# Fitting a nanobody to a cyanobacterial maturation protease

How does a binder cover a surface where oily side chains sit right beside polar backbone? Burying the oily groups pays off, but burying a backbone amide costs energy unless it finds a new hydrogen-bond partner. That was the problem for a nanobody directed at the nickel-type superoxide dismutase maturation protease from Cyanophyceae.

The target sequence, possibly a single domain of the protein: MVLWLLRQRRRFRVVGASMLPLLEPGVEVLIDPSAYRQQRPQPGDLVVADHPRQPGLLLIKWVVYVDADGCFLQGLNAMESTDSRKFGLVPWAGLVGQVVCRLP

The starting nanobody: QVQLVETGGGLVQAGGSLRLSCAASGNISSPYVMGWFRQAPGKQRELVAAIINVGSTIYADSVKGRFTISRDNTKGSVYLQMNSLKPEDTAVYYCAALLFTPSGYFYNYWGRGTQVTVSS

The predicted pose of the binder on its target:
Amino acid sequence: MVLWLLRQRRRFRVVGASMLPLLEPGVEVLIDPSAYRQQRPQPGDLVVADHPRQPGLLLIKWVVYVDADGCFLQGLNAMESTDSRKFGLVPWAGLVGQVVCRLP
Amino acid sequence: QVQLVETGGGLVQAGGSLRLSCAASGNISSPYVMGWFRQAPGKQRELVAAIINVGSTIYADSVKGRFTISRDNTKGSVYLQMNSLKPEDTAVYYCAALLFTPSGYFYNYWGRGTQVTVSS
């Protein structure tokens, strides 16, 4: 149920400049780690994901499109973003959660 | 209470041009990202072009060199100039605005869409 899903929130601190000006380095966001358990991301979602080639490296990026095998992610700051343009699709298993809000 | 309104869609022959416009109405914070997505029959919605509030742009590979996104800073309107149109550009085009509200929530605002049909 919707209320039960909303109880699961996790803090994530933005590192790096790839989402400037939307998210400054050091800003915290709340993510819903259950957002993609029963549904796939949609274009326009803001997500936290594992880097597909560097285990344990977390990324915060914007969903550009989705495919059968995963999603294509991009940062908003092209000069400072390493994303799916470099490493390809992020597999479904690599999605950590959907960004819901930023903290003050 | 917040509404995005697309205009400029229609029927055009291959090789032709269209210009889409998107205006926001209602009480909306300055959006960080505005842009265009499209959805062809039987396909997933996909990004076409986006403009970030500092002037950076993003384009889908399939439209690079043919489409240009721009923003009118005084009106807050976003435009998509579509040149050299192909039948594969046929889709419903949606204006989108992505922002954090003053309370901090992330929202995607979507227009109702405008049909673009490119005949061969």

All structures and binding effects described here were inferred by computation, not observed in experiments. Residues are numbered sequentially along each chain, without an antibody numbering scheme.

In the starting model, the nanobody's framework lay against the target strand carrying Trp62 and Val64. Its CDR1 and CDR2 loops reached toward target Pro21, Leu22 and Leu76, while CDR3 ran alongside the target strand from Val99 to Arg102. A script chose the mutations, and each mutant was built on and compared with the best design so far, called the baseline.

## 1. F106T

For the binder carrying F106T, predicted association with the target was strongly disfavored relative to the baseline. In CDR3, Phe106 had rested on target Leu46 while its backbone hydrogen-bonded to that of target Val100. With threonine, no reliable bound arrangement emerged. A small polar side chain probably offered too little hydrophobic surface to hold the loop down.

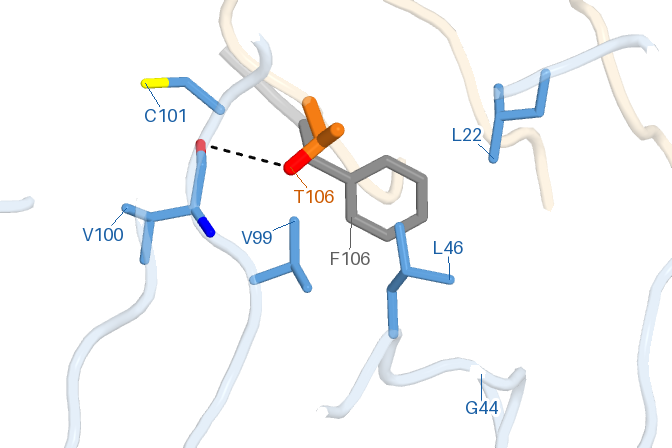
F106T, with the old side chain in gray, the new one in orange, and target residues including Leu46 and Val100 in blue. In every panel, a dashed line is a polar contact in that particular model; some don't hold up in repeat predictions, and the text doesn't count them.

## 2. Y105N

The Y105N mutation spared predicted affinity for the target, and the baseline stayed in place. Tyr105 in CDR3 had lain against target Val100 and Cys101, which asparagine only grazed. Since losing that packing cost so little, the ring seemed to contribute little.

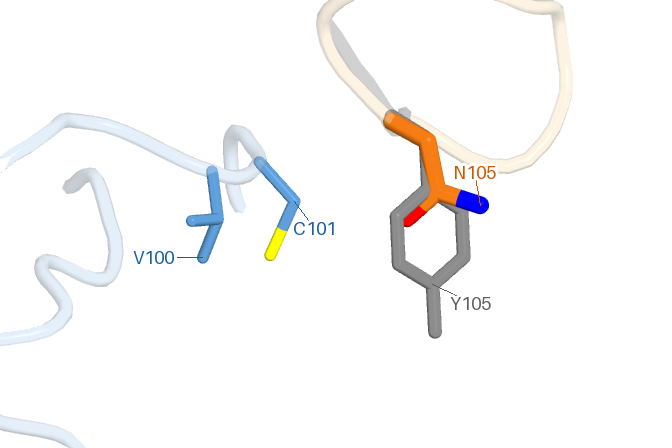
Y105N beside target Val100 and Cys101.

## 3. V33W/N108T

For V33W/N108T, the computed binding verdict was strongly unfavorable. Val33 in CDR1 had sat against target Trp62 and Leu76, while Asn108 in CDR3 brushed target Gly44 and Asp45. The mutant could not be placed with confidence. Tryptophan may have been too bulky for valine's space, but the effects of the two mutations could not be separated.

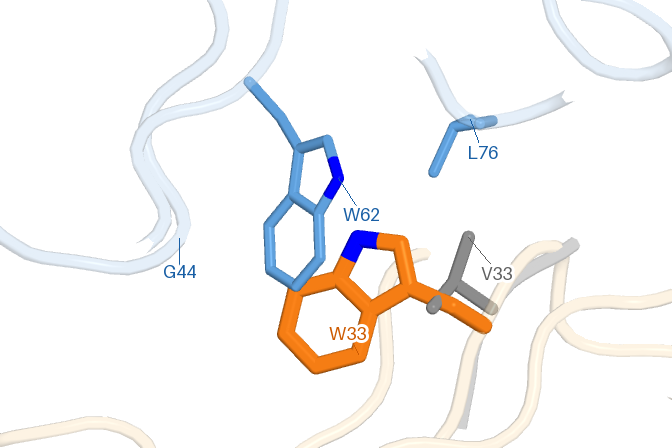
V33W with target Gly44, Trp62 and Leu76.

## 4. N53V

Set against the baseline, the N53V mutant was predicted to bind about equally well, and it was not kept. Asn53 in CDR2 had only skimmed target Pro21, whereas valine packed against it. A nonpolar side chain suits a proline ring, but this added contact brought no evident benefit.

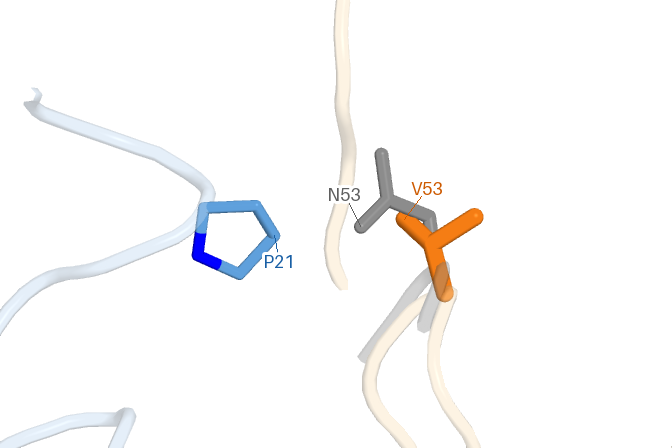
N53V next to target Pro21.

## 5. Y105L

With Y105L, modelled association was on par with the baseline, which was retained. Leucine made only glancing contact with target Val100 and Cys101, where tyrosine had packed, and binder Asn108 gained a hydrogen bond to the backbone of target Gly44. As with asparagine, the aromatic ring appeared dispensable.

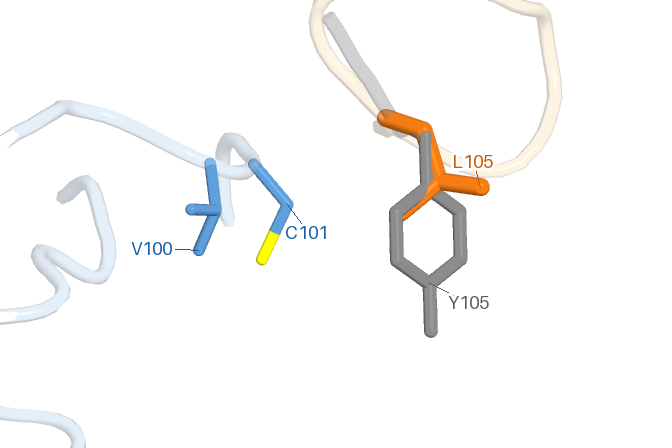
Y105L alongside target Val100 and Cys101.

## 6. F100W

The F100W mutation left predicted affinity essentially unchanged and was not adopted. Phe100 in CDR3 had nestled among target Leu22, Leu23, Leu46, Val99, Cys101 and Arg102. Tryptophan kept all but Val99 and added a hydrogen bond to the Leu22 backbone.

Elsewhere, binder Phe106 reached target Leu22 and binder Asn108 bonded to the target Gly44 backbone, while binder Ile58 and Leu98 lost their packing on target Trp62 and Gly44, respectively. The patch apparently accepted either aromatic, with gains and losses roughly cancelling.

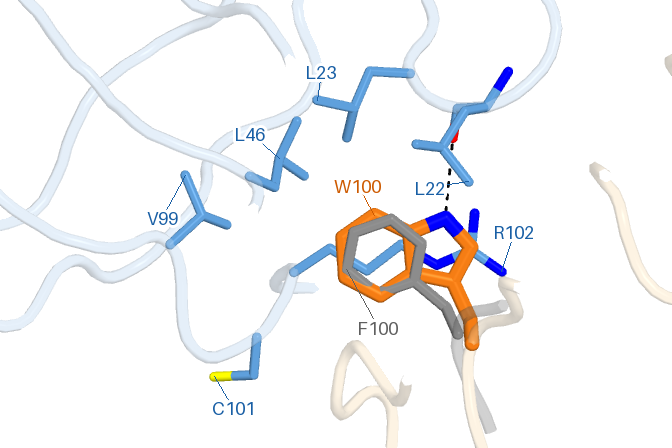
F100W among target Leu22, Leu23, Leu46, Val99, Cys101 and Arg102.

## 7. I58K

Turning to I58K, the predicted effect on binding was sharply unfavorable. Ile58 in CDR2 had leaned on target Trp62, and the lysine mutant yielded no convincing complex. One possible cause was the cost of bringing a positive charge into the interface without a compensating partner.

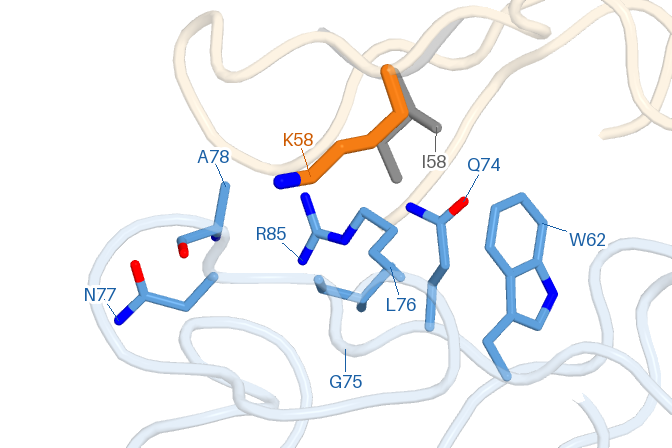
I58K laid onto the earlier design's pose, with target residues including Trp62, Gln74, Leu76 and Arg85.

## 8. N53V/N108M

Compared with the baseline, the N53V/N108M mutant was expected to bind more weakly. Binder Val53 again met target Pro21, and Met108 packed on target Gly44 and Trp62, replacing an asparagine that had hardly touched the target. Binder Leu98 lost those same partners. Binder Phe100 also lost target Leu23, while Phe106 spread onto target Leu22, Leu23 and Val99.

Because N53V alone had been neutral, suspicion fell on the methionine, which may have displaced Leu98 and rearranged CDR3.

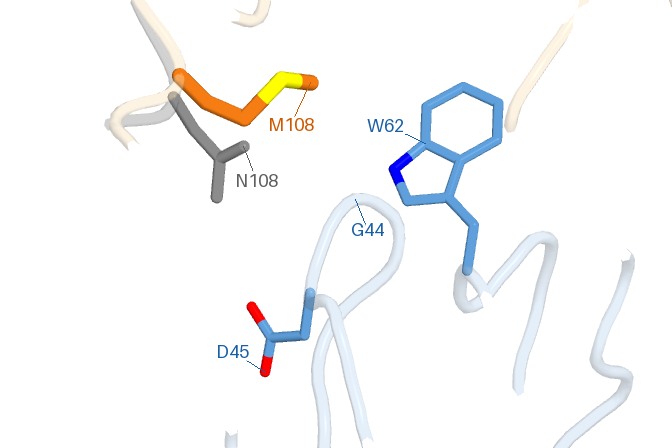
N108M near target Gly44, Asp45 and Trp62.

## 9. I58Q

For the binder carrying I58Q, predicted association was favored over the baseline. Glutamine gave up isoleucine's packing on target Trp62 and instead hydrogen-bonded to target Gln74 and the backbone of Gly75 and Leu76. Binder Asn108 also gained a bond to the target Gly44 backbone.

A neutral amide can both donate and accept hydrogen bonds, which plausibly suited this polar stretch better than either isoleucine or charged lysine. This mutant became the baseline.

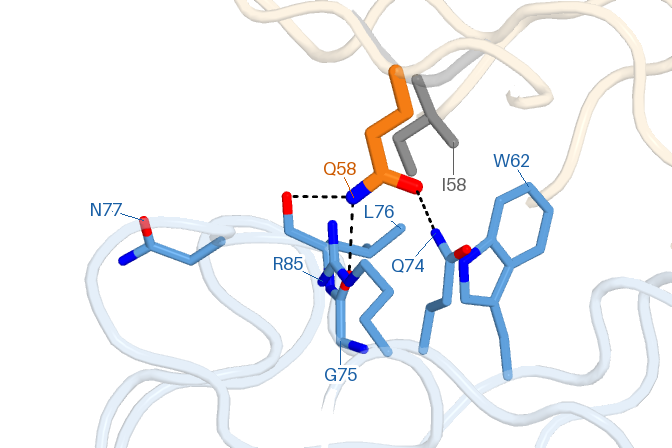
I58Q with target Trp62, Gln74, Gly75 and Leu76 among the residues shown.

## 10. V33M/I52D

The V33M/I52D mutations severely compromised predicted affinity. In the baseline, binder Val33 touched target Leu76, and Ile52 in CDR2 spanned target Pro21 and Leu76. The mutant had no dependable binding pose. Aspartate would be a poor match for such nonpolar neighbors, although the longer methionine could also have been responsible.

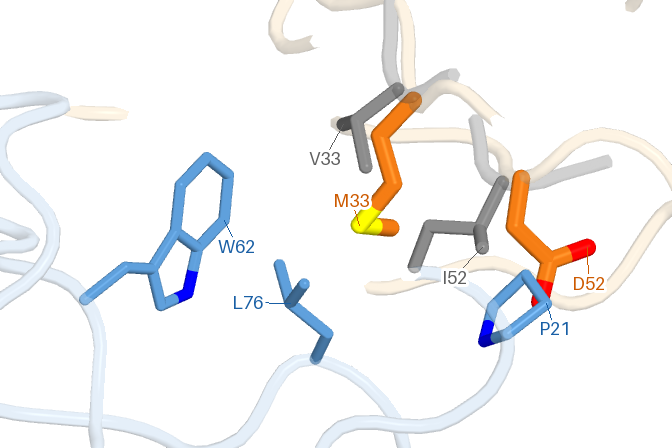
V33M/I52D with target Pro21, Trp62 and Leu76.

## 11. Y32T/V54N

For Y32T/V54N, the computed binding verdict was favorable. Neither Tyr32 in CDR1 nor Val54 in CDR2 held a consistent target contact in this baseline. Thr32 settled against target Pro21 and Leu22, and Asn54 lightly touched Pro21, while binder Ile52 lost target Leu76.

The compact threonine may have fitted this target loop better, and asparagine may have suited a mostly exposed position, but neither was tested alone. Both joined I58Q in the baseline.

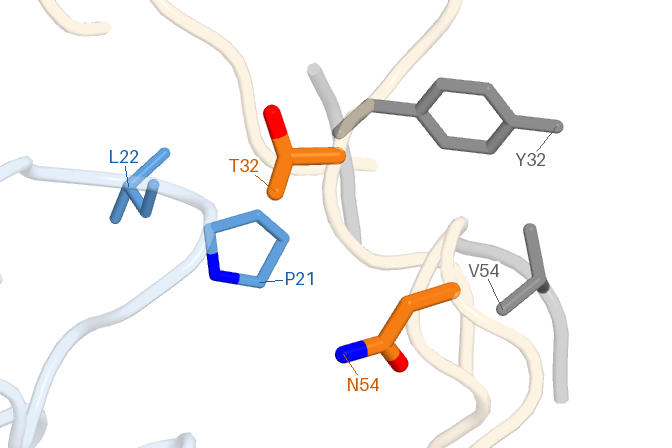
Y32T/V54N beside target Pro21 and Leu22.

## 12. Y105V

The Y105V mutant and the baseline were predicted to bind about equally, so tyrosine stayed. Valine scarcely reached target Val100 and Cys101, the ring's packing partners. This echoed asparagine and leucine, suggesting that side-chain identity mattered little here.

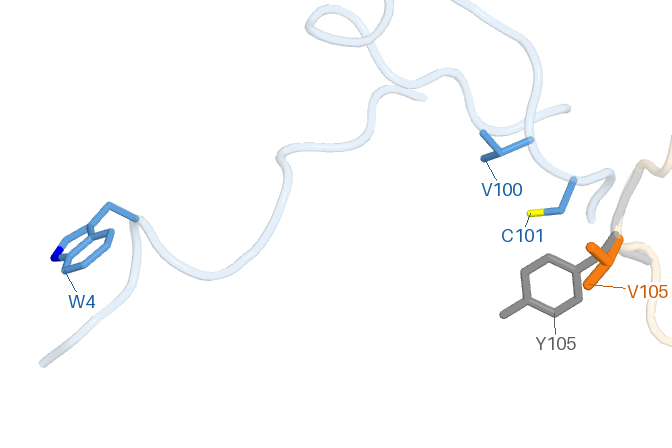
Y105V with target Trp4, Val100 and Cys101.

## 13. I52W

With I52W, modelled association was heavily disfavored relative to the baseline. Binder Ile52 had rested on target Pro21, and with tryptophan the complex could no longer be modelled reliably. The large, rigid indole probably did not fit where CDR2 met the target.

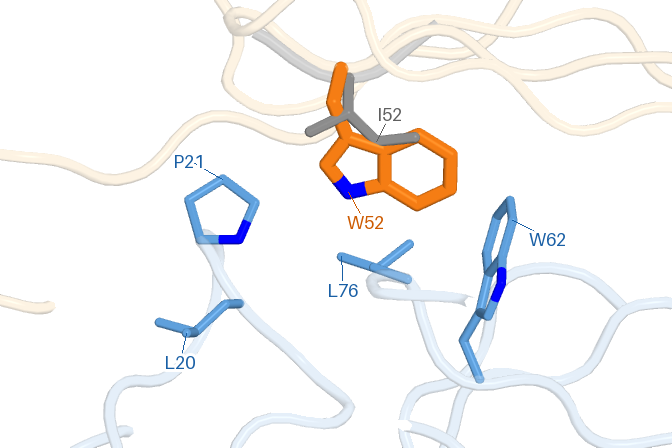
I52W laid onto the earlier design's pose, with target Leu20, Pro21, Trp62 and Leu76.

## 14. A50R

The A50R mutation greatly reduced predicted affinity. Like the original CDR2 alanine, arginine packed on target Trp62, and it added a hydrogen bond to the target Leu76 backbone. Binder Asn108 also gained packing on target Gly44.

However, binder Leu47 lost its backbone pairing with target Val64, and binder Gln58 lost its bonds to the backbone of target Gly75 and Leu76. Making room for the long, charged side chain apparently disrupted more than it added.

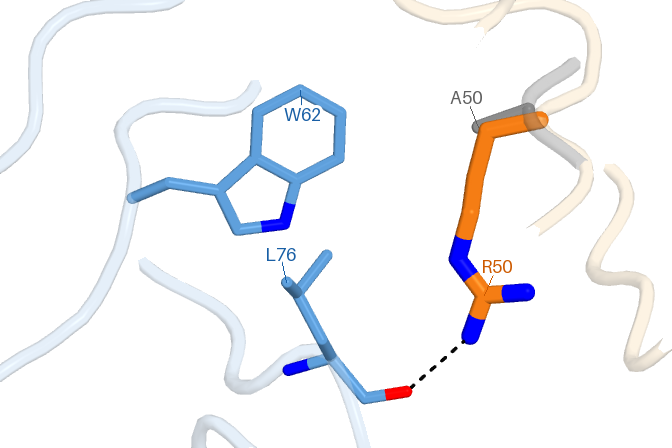
A50R against target Trp62 and Leu76.

## 15. L98E

Looking at L98E, the predicted verdict on binding was unfavorable. Leu98 in CDR3 had packed on target Trp62. Glutamate kept that contact, hydrogen-bonded to the same residue and reached target Gly44. Binder Val33 and Phe106 gained packing on target Trp62 and Leu22, respectively, while binder Tyr105 lost target Val100.

The contacts alone did not explain the decline. Stripping water from a carboxylate may have cost more than the hydrogen bond repaid.

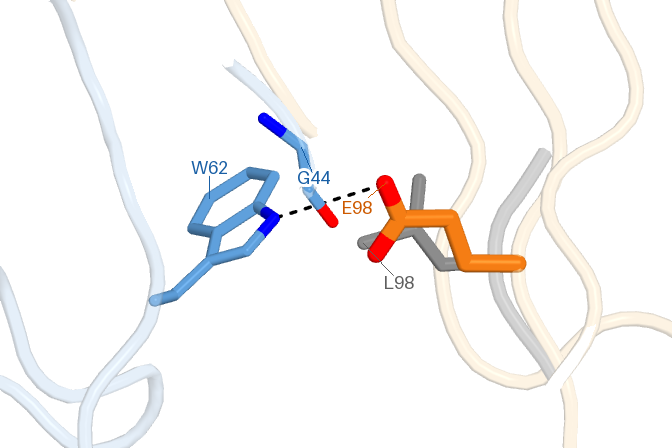
L98E near target Gly44 and Trp62.

## 16. V33I

Against the baseline, the V33I mutant was predicted to bind more tightly. Binder Val33 had been packing only on target Leu76, whereas isoleucine also reached Trp62. Binder Leu98 gained contact with target Gly44, and binder Phe106 with target Leu22. The extra carbon likely filled a small hydrophobic gap while preserving valine's branched shape. V33I was carried forward.

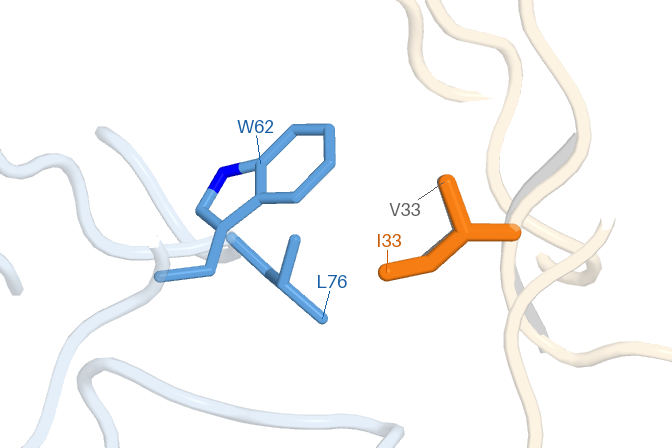
V33I beside target Trp62 and Leu76.

## 17. S56N

For the binder carrying S56N, computed association was level with the baseline, and serine was retained. Neither side chain made lasting contact with the target from this CDR2 position, consistent with a harmless exchange of small polar groups outside the interface.

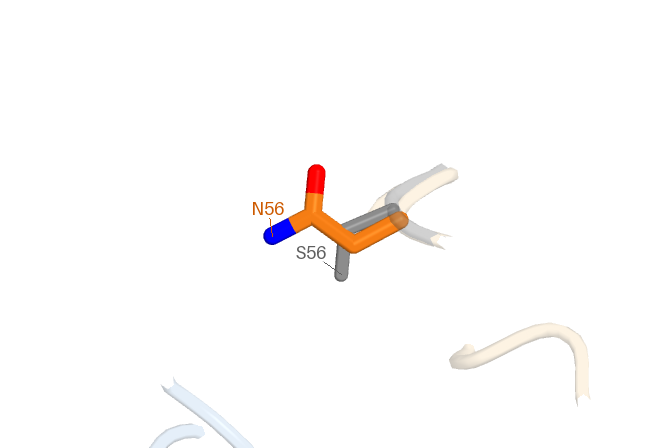
S56N, with no target residue close enough to be drawn.

## 18. F100V/F106I

The F100V/F106I mutations compromised predicted affinity. Binder Phe100 had covered target Leu22, Leu23, Leu46, Cys101 and Arg102, but valine merely brushed Leu22 and Arg102. Binder Ile106 preserved the packing on target Leu46 and the backbone bond to Val100, and traded contact with Leu22 for Val100 and Cys101.

Among other shifts, binder Leu98 left target Gly44 and Trp62 for Leu22 and Leu46, as though moving into vacated space. The smaller side chains probably underfilled the patch, though the loss could not be assigned to either alone.

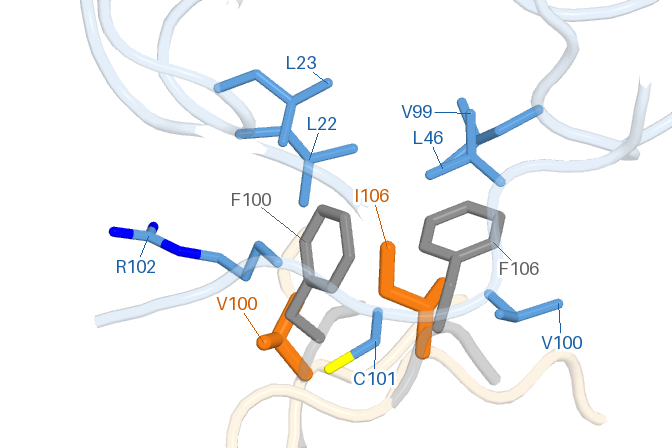
F100V/F106I with target Leu22, Leu23, Leu46 and Val99 through Arg102.

## The resulting design

The best design overall was the mutant from step 16, which carried Y32T/V33I/V54N/I58Q. It was predicted to bind far better than the starting nanobody, and its interface was modelled with confidence.

Its sequence: QVQLVETGGGLVQAGGSLRLSCAASGNISSPTIMGWFRQAPGKQRELVAAIINNGSTQYADSVKGRFTISRDNTKGSVYLQMNSLKPEDTAVYYCAALLFTPSGYFYNYWGRGTQVTVSS

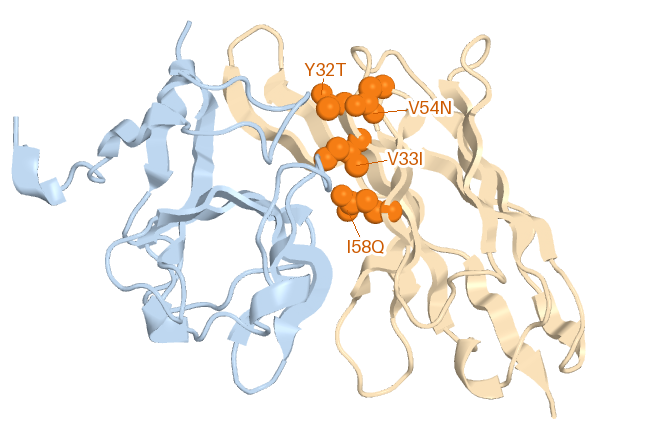
The whole final complex, with the target in pale blue, the binder in pale orange and the side chains changed by Y32T/V33I/V54N/I58Q as orange spheres.

## What this target wants from a binder

The predictions favored closely fitted nonpolar side chains around target Trp62 and Leu76: isoleucine at binder position 33, a small alanine at 50 and leucine at 98, backed by framework Phe37 and Leu47. Target Pro21 was met by binder Ile52 and by Thr32 and Asn54, the last two favored as a pair. The patch around target Leu22, Leu23 and Leu46 was best served by aromatics at binder positions 100 and 106, with phenylalanine or tryptophan acceptable at 100.

Where the target presented backbone, the favored design supplied hydrogen-bond partners. Neutral Gln58 engaged target Gln74 and the Gly75 backbone, and binder Asn108 bonded to the target Gly44 backbone. The backbones of binder Leu47, Gly104 and Phe106 paired with those of target Val64, Arg102 and Val100, respectively. Binder positions 53, 56 and 105 tolerated the single substitutions tried.

The predictions argued against the charged residues tried at binder positions 50, 58 and 98, tryptophan at 52 and threonine at 106. Less certainly, because they came in double mutants, they also argued against tryptophan or methionine at 33, aspartate at 52, methionine at 108, and shrinking 100 and 106 together. Extra contacts alone did not ensure better predicted binding, and the favored changes were uncharged ones that left the backbone pairing intact.